The binder covers a mostly helical surface on a DUF3572 domain-containing protein from Devosiaceae. Leucine, alanine, methionine and proline side chains make up much of the patch, with a glutamate and an arginine supplying charge. The binder is an antibody Fv, and each chain is numbered sequentially. Nothing here is measured: the structures are predicted, and every effect on binding reflects how a model judges the interface.

Target: MGSALHLRDTLENNAQSLADLCLGYLAENPEELARFMDHAGYDPAALRGAVGSRHLATGLIDYFASNETILLALCANAGIRPEEFMRVWQRLNPAG

Starting design: VH: EVQLVQSGAEVKKPGSSVKVSCKASGGNFLFDYFSWVRQAPGQGLEWMGGIFPVLDLINYAQKFQGRVTITADESTSTAYMELSSLRSEDTAVYYCARIERDGTNELSWGQGTLVTVSS VL: NFMLTQPHSVSESPGKTVTISCTRSSGRIGSSYIYWYQQRPGSAPTTVIYRDTYRQSGVPDRFSGSIDSSSNSASLTISGLKTEDEADYYCQSFKILEGPGVFGGGTKLTVL

Backbone model:
Amino acid sequence: MGSALHLRDTLENNAQSLADLCLGYLAENPEELARFMDHAGYDPAALRGAVGSRHLATGLIDYFASNETILLALCANAGIRPEEFMRVWQRLNPAG
Amino acid sequence: EVQLVQSGAEVKKPGSSVKVSCKASGGNFLFDYFSWVRQAPGQGLEWMGGIFPVLDLINYAQKFQGRVTITADESTSTAYMELSSLRSEDTAVYYCARIERDGTNELSWGQGTLVTVSS
Amino acid sequence: NFMLTQPHSVSESPGKTVTISCTRSSGRIGSSYIYWYQQRPGSAPTTVIYRDTYRQSGVPDRFSGSIDSSSNSASLTISGLKTEDEADYYCQSFKILEGPGVFGGGTKLTVL
Repeated sequence: MGSALHLRDTLENNAQSLADLCLGYLAENPEELARFMDHAGYDPAALRGAVGSRHLATGLIDYFASNETILLALCANAGIRPEEFMRVWQRLNPAG
Repeated sequence: EVQLVQSGAEVKKPGSSVKVSCKASGGNFLFDYFSWVRQAPGQGLEWMGGIFPVLDLINYAQKFQGRVTITADESTSTAYMELSSLRSEDTAVYYCARIERDGTNELSWGQGTLVTVSS
Repeated sequence: NFMLTQPHSVSESPGKTVTISCTRSSGRIGSSYIYWYQQRPGSAPTTVIYRDTYRQSGVPDRFSGSIDSSSNSASLTISGLKTEDEADYYCQSFKILEGPGVFGGGTKLTVL
């Protein structure tokens, strides 16, 4: 889990890297995982089927971007700056 | 209160497979994490892999990649570890361990399953 | 690809304090969680410390875990040693869905 973001990687690769970090955080924080599932409308079967998908990756990034507490915790654990995370989020959500 | 009960001891021939079960009670099976650890006679603890059932995501120790299969059955609250192509050095006690997710994050151990591989 | 190094054995007298170290060979000790296990001969391991510093339910408060980033190590400290503390102790570096769950080689604690 070194630097998750690399300038020459595509937006898709950076988004998947961040999504993997988000899932790792949720795996270690099951109450937050449950909150994410409720928020995003996943039951366990749907979540399992969505692992690796662009839809889940976008949903995870959006969830963390909108919750400063877990965003800062994730970024500190991963050694990335919150600004780098938010840059990927902004590229995924150009119209706001 | 979480309890883990493993299947009984097994004697196997080289080249065969063994499947050890770990039945969990209490807690929330889907959201708990299940790890498999073995201990050869007179040796230390060795991590084999684990499963997070809610995501059906599994990671394996590199040493066992290709020979170990870890699964979980939600309907019976049972985790499984299957080790194939057994060799004499696979003789060990196999433990399951469970990280509880009911807010404690405590780690509980099963009682262990002795697997003896001999001709 | 890292190892956790523990002393092979430690000994101390009843009532005294012992510290068992667990040093990570590469990467940062804080990049995962450290667990400490106690194992008596012929028995399954039991958890003493989970997630670096938290005591498992039923473990006396004379057991404590700590992390020292400067030495890249974790420590299990047992104060007020009792003869029942005589056991093997293992550290493990572990984080769900991330990398291998690496065990230290174990430390035999003798209470004289």

At the start, the first and second VH loops cover the nonpolar stretch around target Leu33, Met37, Pro44 and Leu47, and their backbone hydrogen-bonds to target Arg48 through VH Pro53 and Val54. The third VH loop and the VL loops converge on target Ala27 and Glu28.

The first round pairs VH D56T with VL E98F and is predicted to be neutral. Threonine rests against target Arg48 as the aspartate does. The phenylalanine settles onto target Gly24, which the glutamate only grazes, while VH Leu57 loses touch with target Val51. The gain and loss may offset each other, and neither swap is kept.

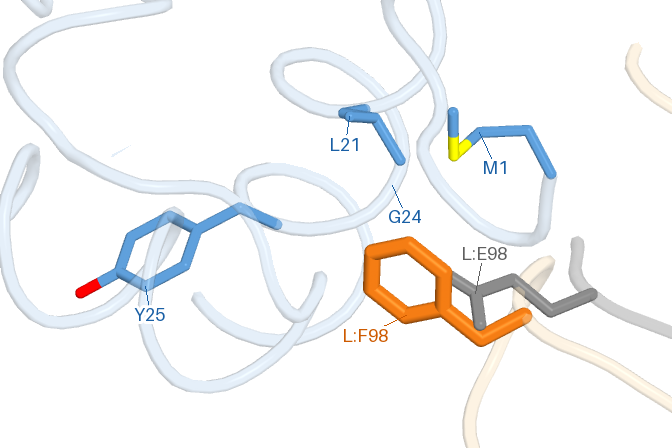
VL E98F near target Leu21, Gly24 and Tyr25, with the old side chain in gray, the new one in orange and the target in blue. Dashes in these pictures mark polar contacts in a single prediction; the text counts only contacts that most of the models share.

With VH L30Y and F31H, the design is predicted to bind worse. In the starting design, VH Leu30 lies against target Pro44, and VH Phe31 covers target Leu33 and Met37. Both replacements bring polar groups to this greasy surface, a plausible cost, but the variant cannot be placed reliably enough to read its contacts.

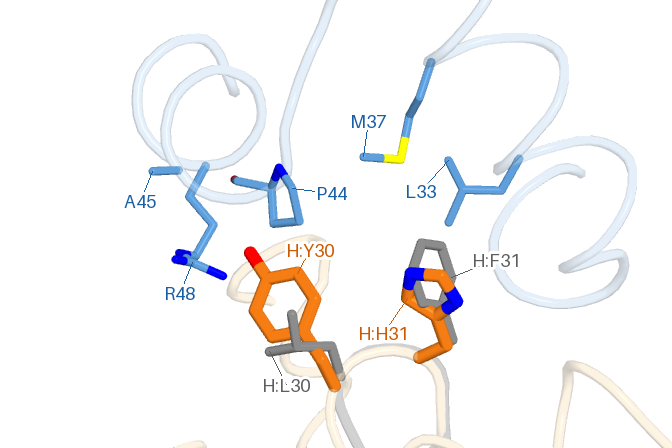
VH L30Y and F31H, overlaid on the earlier pose, near target Leu33, Met37 and Pro44.

Next come VH L55I and VL R51H, and the modelled interaction gets weaker. VH Leu55 nestles among target Leu23, Leu47 and Val51, while VL Arg51 forms a salt bridge with target Glu28 and a hydrogen bond to its backbone. The new arrangement is uncertain. A shorter, mostly uncharged histidine would struggle to do the arginine's job, and isoleucine branches closer to the backbone than leucine, so either swap could be responsible.

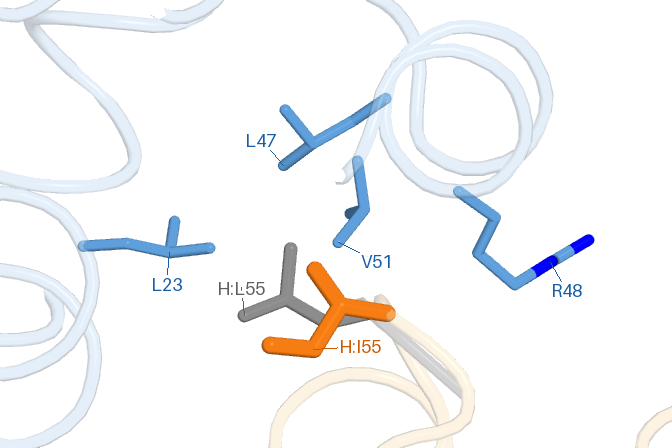
VH L55I beside target Leu23, Leu47, Arg48 and Val51.

Combining VH L55D with R101F is expected to hurt badly. Aspartate would put a charge among the nonpolar neighbours of VH Leu55. VH Arg101 lies over target Glu28 and Pro30 and donates a hydrogen bond to the backbone of target Ala27, which a phenyl ring cannot do. Burying a charge is a likely penalty, though the variant has no dependable pose to confirm it.

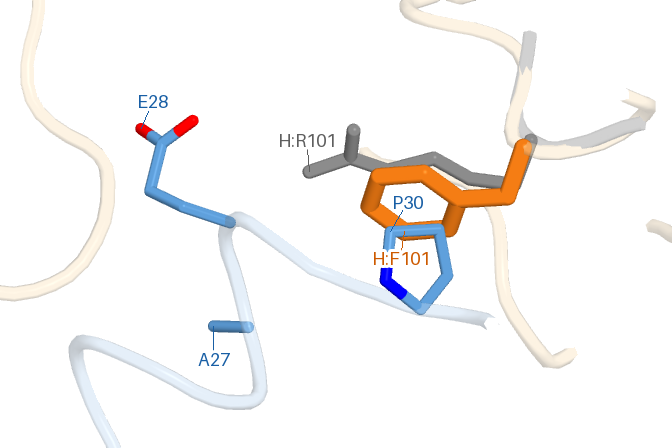
VH R101F, superimposed on the earlier pose, with target Ala27, Glu28 and Pro30.

In the round with VL Y33H and L97I, the modelled interface deteriorates. VL Tyr33 normally leans on target Glu28, and VL Leu97 on target Ala27. A smaller ring and a differently branched chain may fit these neighbours less snugly, but where they end up is unresolved.

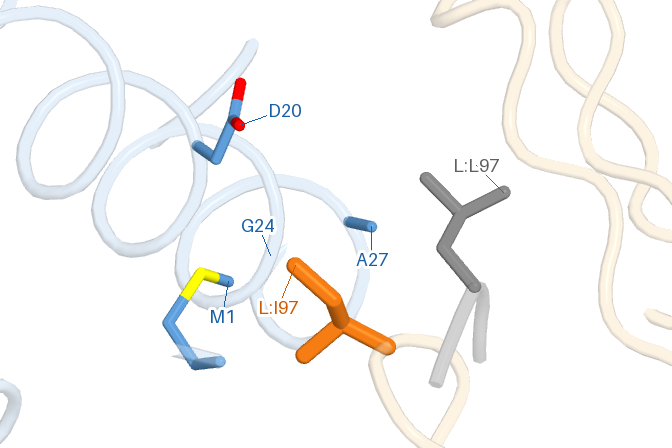
VL L97I near target Asp20, Gly24 and Ala27.

VH N105Y together with VL L97N is predicted to be deleterious. VH Asn105 only brushes target Glu28 and Pro30, so it has little contact to lose, although tyrosine may be awkward to accommodate. At VL 97, a polar amide replaces the hydrocarbon facing target Ala27. Without a trustworthy placement, both explanations remain conjecture.

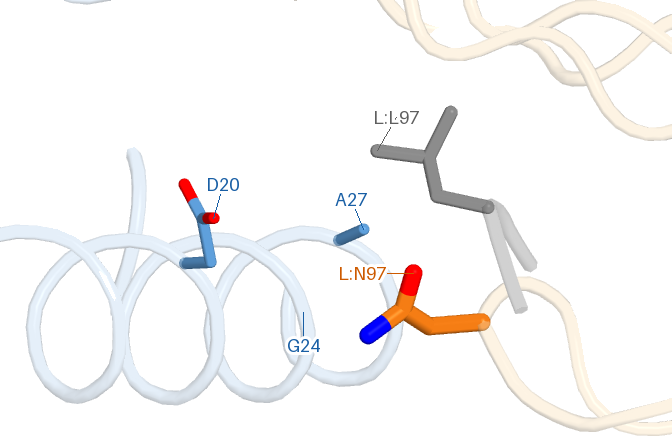
VL L97N alongside target Asp20, Gly24 and Ala27.

The variant carrying VH V54W and VL Y33H is predicted to bind far worse. VH Val54 touches target Pro44 while its backbone hydrogen-bonds to target Arg48, so a bulky tryptophan could disturb both the packing and the loop's approach. The histidine again replaces the VL tyrosine against target Glu28. The model finds no convincing way to seat this variant, and the starting design remains the best so far.

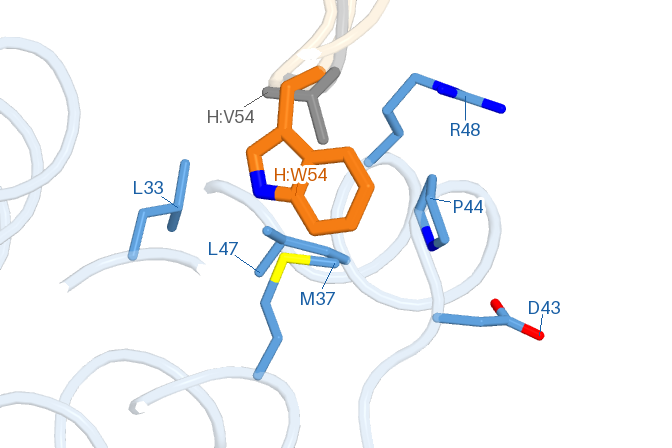
VH V54W, laid onto the earlier pose, among target Met37, Pro44, Leu47 and Arg48.

With VH Y33H and R101S, the modelled interface improves greatly, and both swaps are carried forward. This position 33 is on VH, and neither tyrosine nor histidine there keeps a consistent contact with the target. VH Ser101 still touches target Pro30 but gives up the arginine's contact with Glu28 and its hydrogen bond to Ala27. The contacts alone do not explain the gain. A small residue may relieve crowding, or the histidine may act indirectly on loop shape.

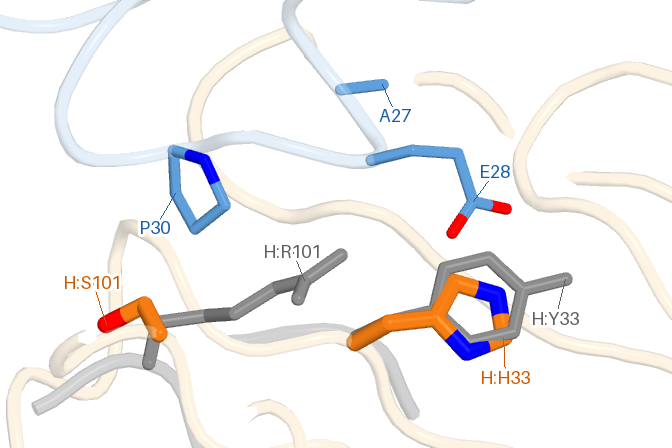
VH Y33H and R101S with target Ala27, Glu28 and Pro30.

On that background, VH V54K and L55W make the modelled interaction much weaker. In the best design so far, VH Val54 meets target Met37 and Pro44, and VH Leu55 meets target Leu23 and Leu47. The variant's pose is unclear, but a charge and a large ring side by side probably suit this surface poorly compared with compact aliphatic chains.

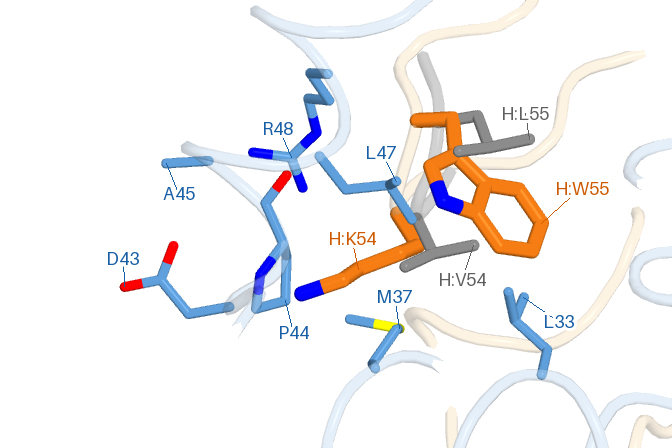
VH V54K and L55W, overlaid on the earlier pose, near target Met37, Pro44, Leu47 and Arg48.

Pairing VH S101R with VL L97I is predicted to be strongly deleterious. The serine sits against target Pro30, and VL Leu97 now reaches target Leu23 as well as Ala27. No reliable contacts emerge for their replacements. The result fits the idea that arginine is too large at VH 101, but the isoleucine also appears in an earlier unfavourable pair and may share the blame.

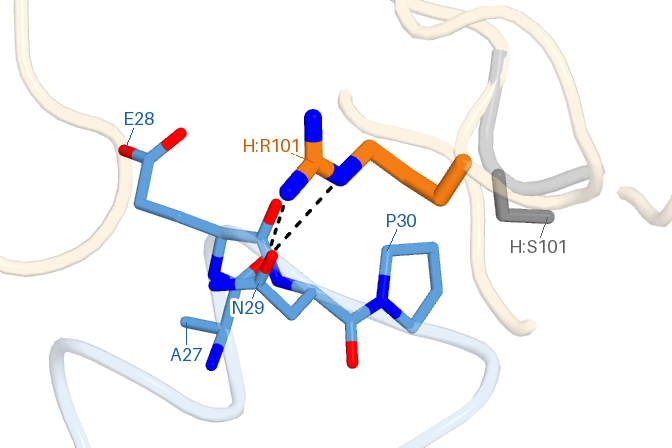
VH S101R beside target Ala27, Glu28, Asn29 and Pro30.

VH E100A and N105R are together expected to help, and this becomes the best design so far. Where VH Asn105 hardly reaches the target, arginine lies along target Glu28 and Pro30 and hydrogen-bonds to the backbone of Ala27, much as VH Arg101 does in the starting design. Position 105 may offer an easier approach to the same spot. VH 100 has no lasting contact before or after, though removing its negative charge could also favour binding near target Glu28.

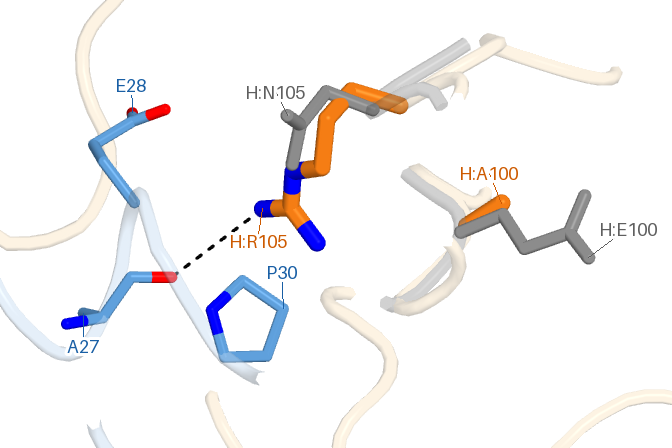
VH E100A and N105R with target Ala27, Glu28 and Pro30.

When VH D56E and VL I96R are added, the modelled interface deteriorates sharply. The glutamate gains a salt bridge to target Arg48. VL Arg96 retains the isoleucine's contacts with target Ala27 and Glu28, reaches Pro30 and hydrogen-bonds to the Ala27 backbone, while VH Phe31 picks up target Ala34. However, VH Arg105 loses its hold on Ala27 and Pro30 and turns to target Asn29. The two arginines seem to compete for one site, which could outweigh the added contacts.

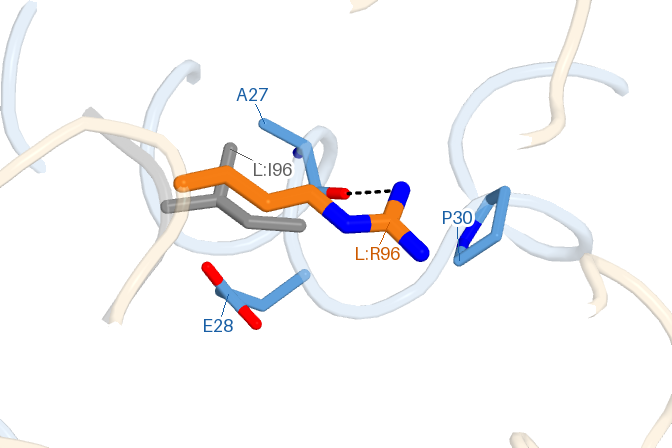
VL I96R near target Ala27, Glu28 and Pro30.

The design with VH V54I and L57H is predicted to bind better, and both swaps stay. Isoleucine preserves the contact with target Pro44 and the backbone hydrogen bond to Arg48, and it reaches Met37, which valine no longer does in the preceding best design. VH Leu57 only skims target Val51, and histidine makes no persistent contact. Elsewhere, VH Phe31 gains target Ala34, VL Leu97 regains target Leu23, and VH Asp56 eases away from target Arg48. Fuller nonpolar packing is a reasonable explanation, though neither swap is tested alone.

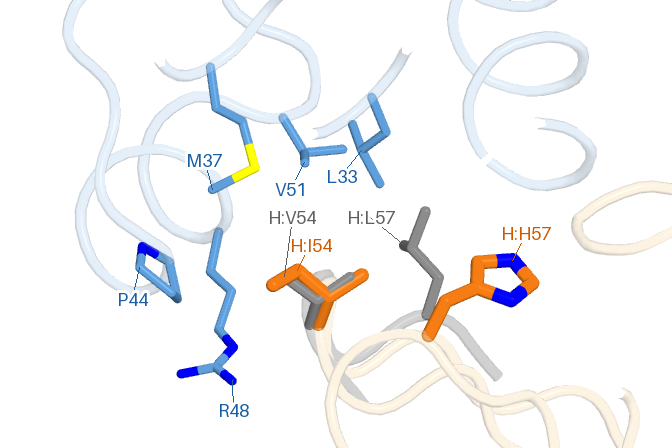
VH V54I and L57H with target Met37, Pro44, Arg48 and Val51.

VH D56K plus VL Y33G is expected to hurt a great deal. Lysine presses a positive charge close to target Arg48, where the aspartate offers a light touch of opposite charge. Glycine removes the ring that rests on target Glu28 and leaves nothing in its place. Repulsion and lost packing could both contribute.

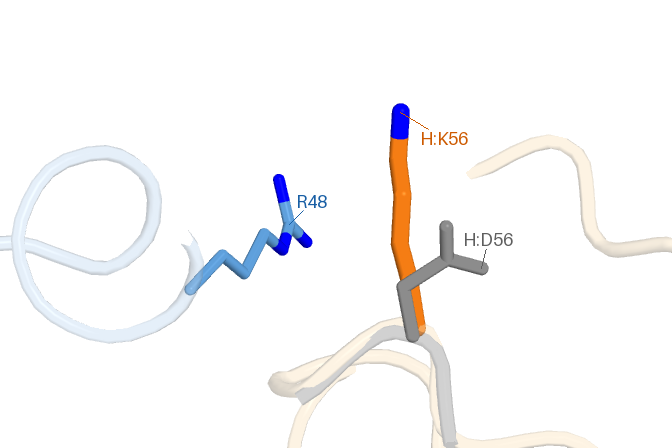
VH D56K next to target Arg48.

With VH S101R and VL K95R, the modelled interaction gets weaker, and neither swap is kept. Each arginine retains its predecessor's partner, target Pro30 for VH 101 and target Glu28 for VL 95, but VH Phe52 loses contact with target Leu33. The extra bulk may shift the binder enough to loosen packing elsewhere.

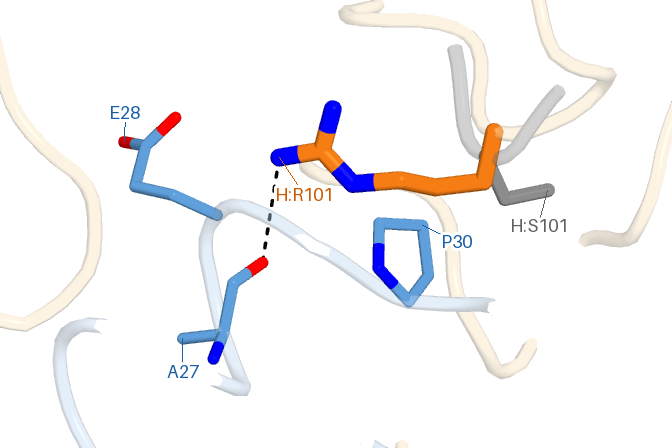
VH S101R near target Ala27, Glu28 and Pro30.

The best design overall carries VH Y33H, V54I, L57H, E100A, R101S and N105R, with VL unchanged. It is predicted to bind far better than the start, and its interface is modelled with confidence.

Final design: VH: EVQLVQSGAEVKKPGSSVKVSCKASGGNFLFDHFSWVRQAPGQGLEWMGGIFPILDHINYAQKFQGRVTITADESTSTAYMELSSLRSEDTAVYYCARIASDGTRELSWGQGTLVTVSS VL: NFMLTQPHSVSESPGKTVTISCTRSSGRIGSSYIYWYQQRPGSAPTTVIYRDTYRQSGVPDRFSGSIDSSSNSASLTISGLKTEDEADYYCQSFKILEGPGVFGGGTKLTVL

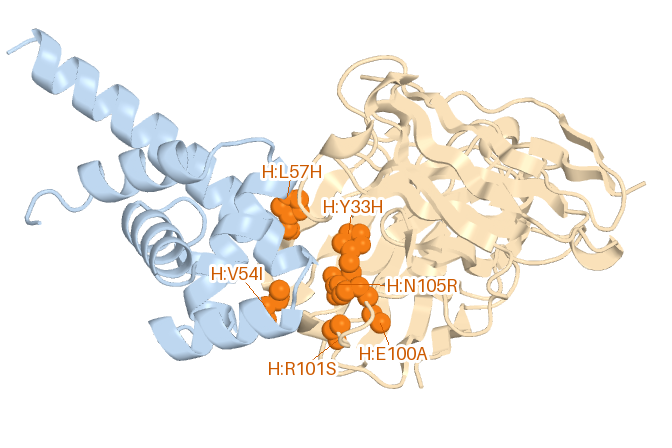
The whole final complex, with the target in pale blue, the binder in pale orange and the side chains that differ from the start as orange spheres.

The predictions favour a binder that covers this target's nonpolar surface with closely fitting hydrophobic side chains. VH Leu30 lies on target Pro44, VH Phe31 spans target Pro30, Leu33, Ala34 and Met37, and VH Phe52 meets target Ala27 and Leu33. Medium aliphatic residues suit VH 54 and 55, with isoleucine against target Met37 and Pro44 and leucine against target Leu23 and Leu47, while the backbone of VH 53 and 54 holds target Arg48. Around target Glu28, the preferred set is VL Tyr33, Arg51, Lys95 and Ile96, combining packing, positive charge and hydrogen bonds, with VL Leu97 on target Leu23 and Ala27. Near target Pro30, the models favour a small residue at VH 101 and arginine at VH 105, whose contact with Pro30 persists in the final model although its hydrogen bond to Ala27 does not.

Since the swaps come in pairs, the individual cautions are inferences. The predictions argue against charges or large rings at VH 54 and 55, more polar residues at VH 30 and 31, a positive charge at VH 56 facing target Arg48, and trimming the VL side chains around target Glu28. They also discourage an additional arginine at VH 101 or VL 96, where it may crowd the site that VH Arg105 already occupies.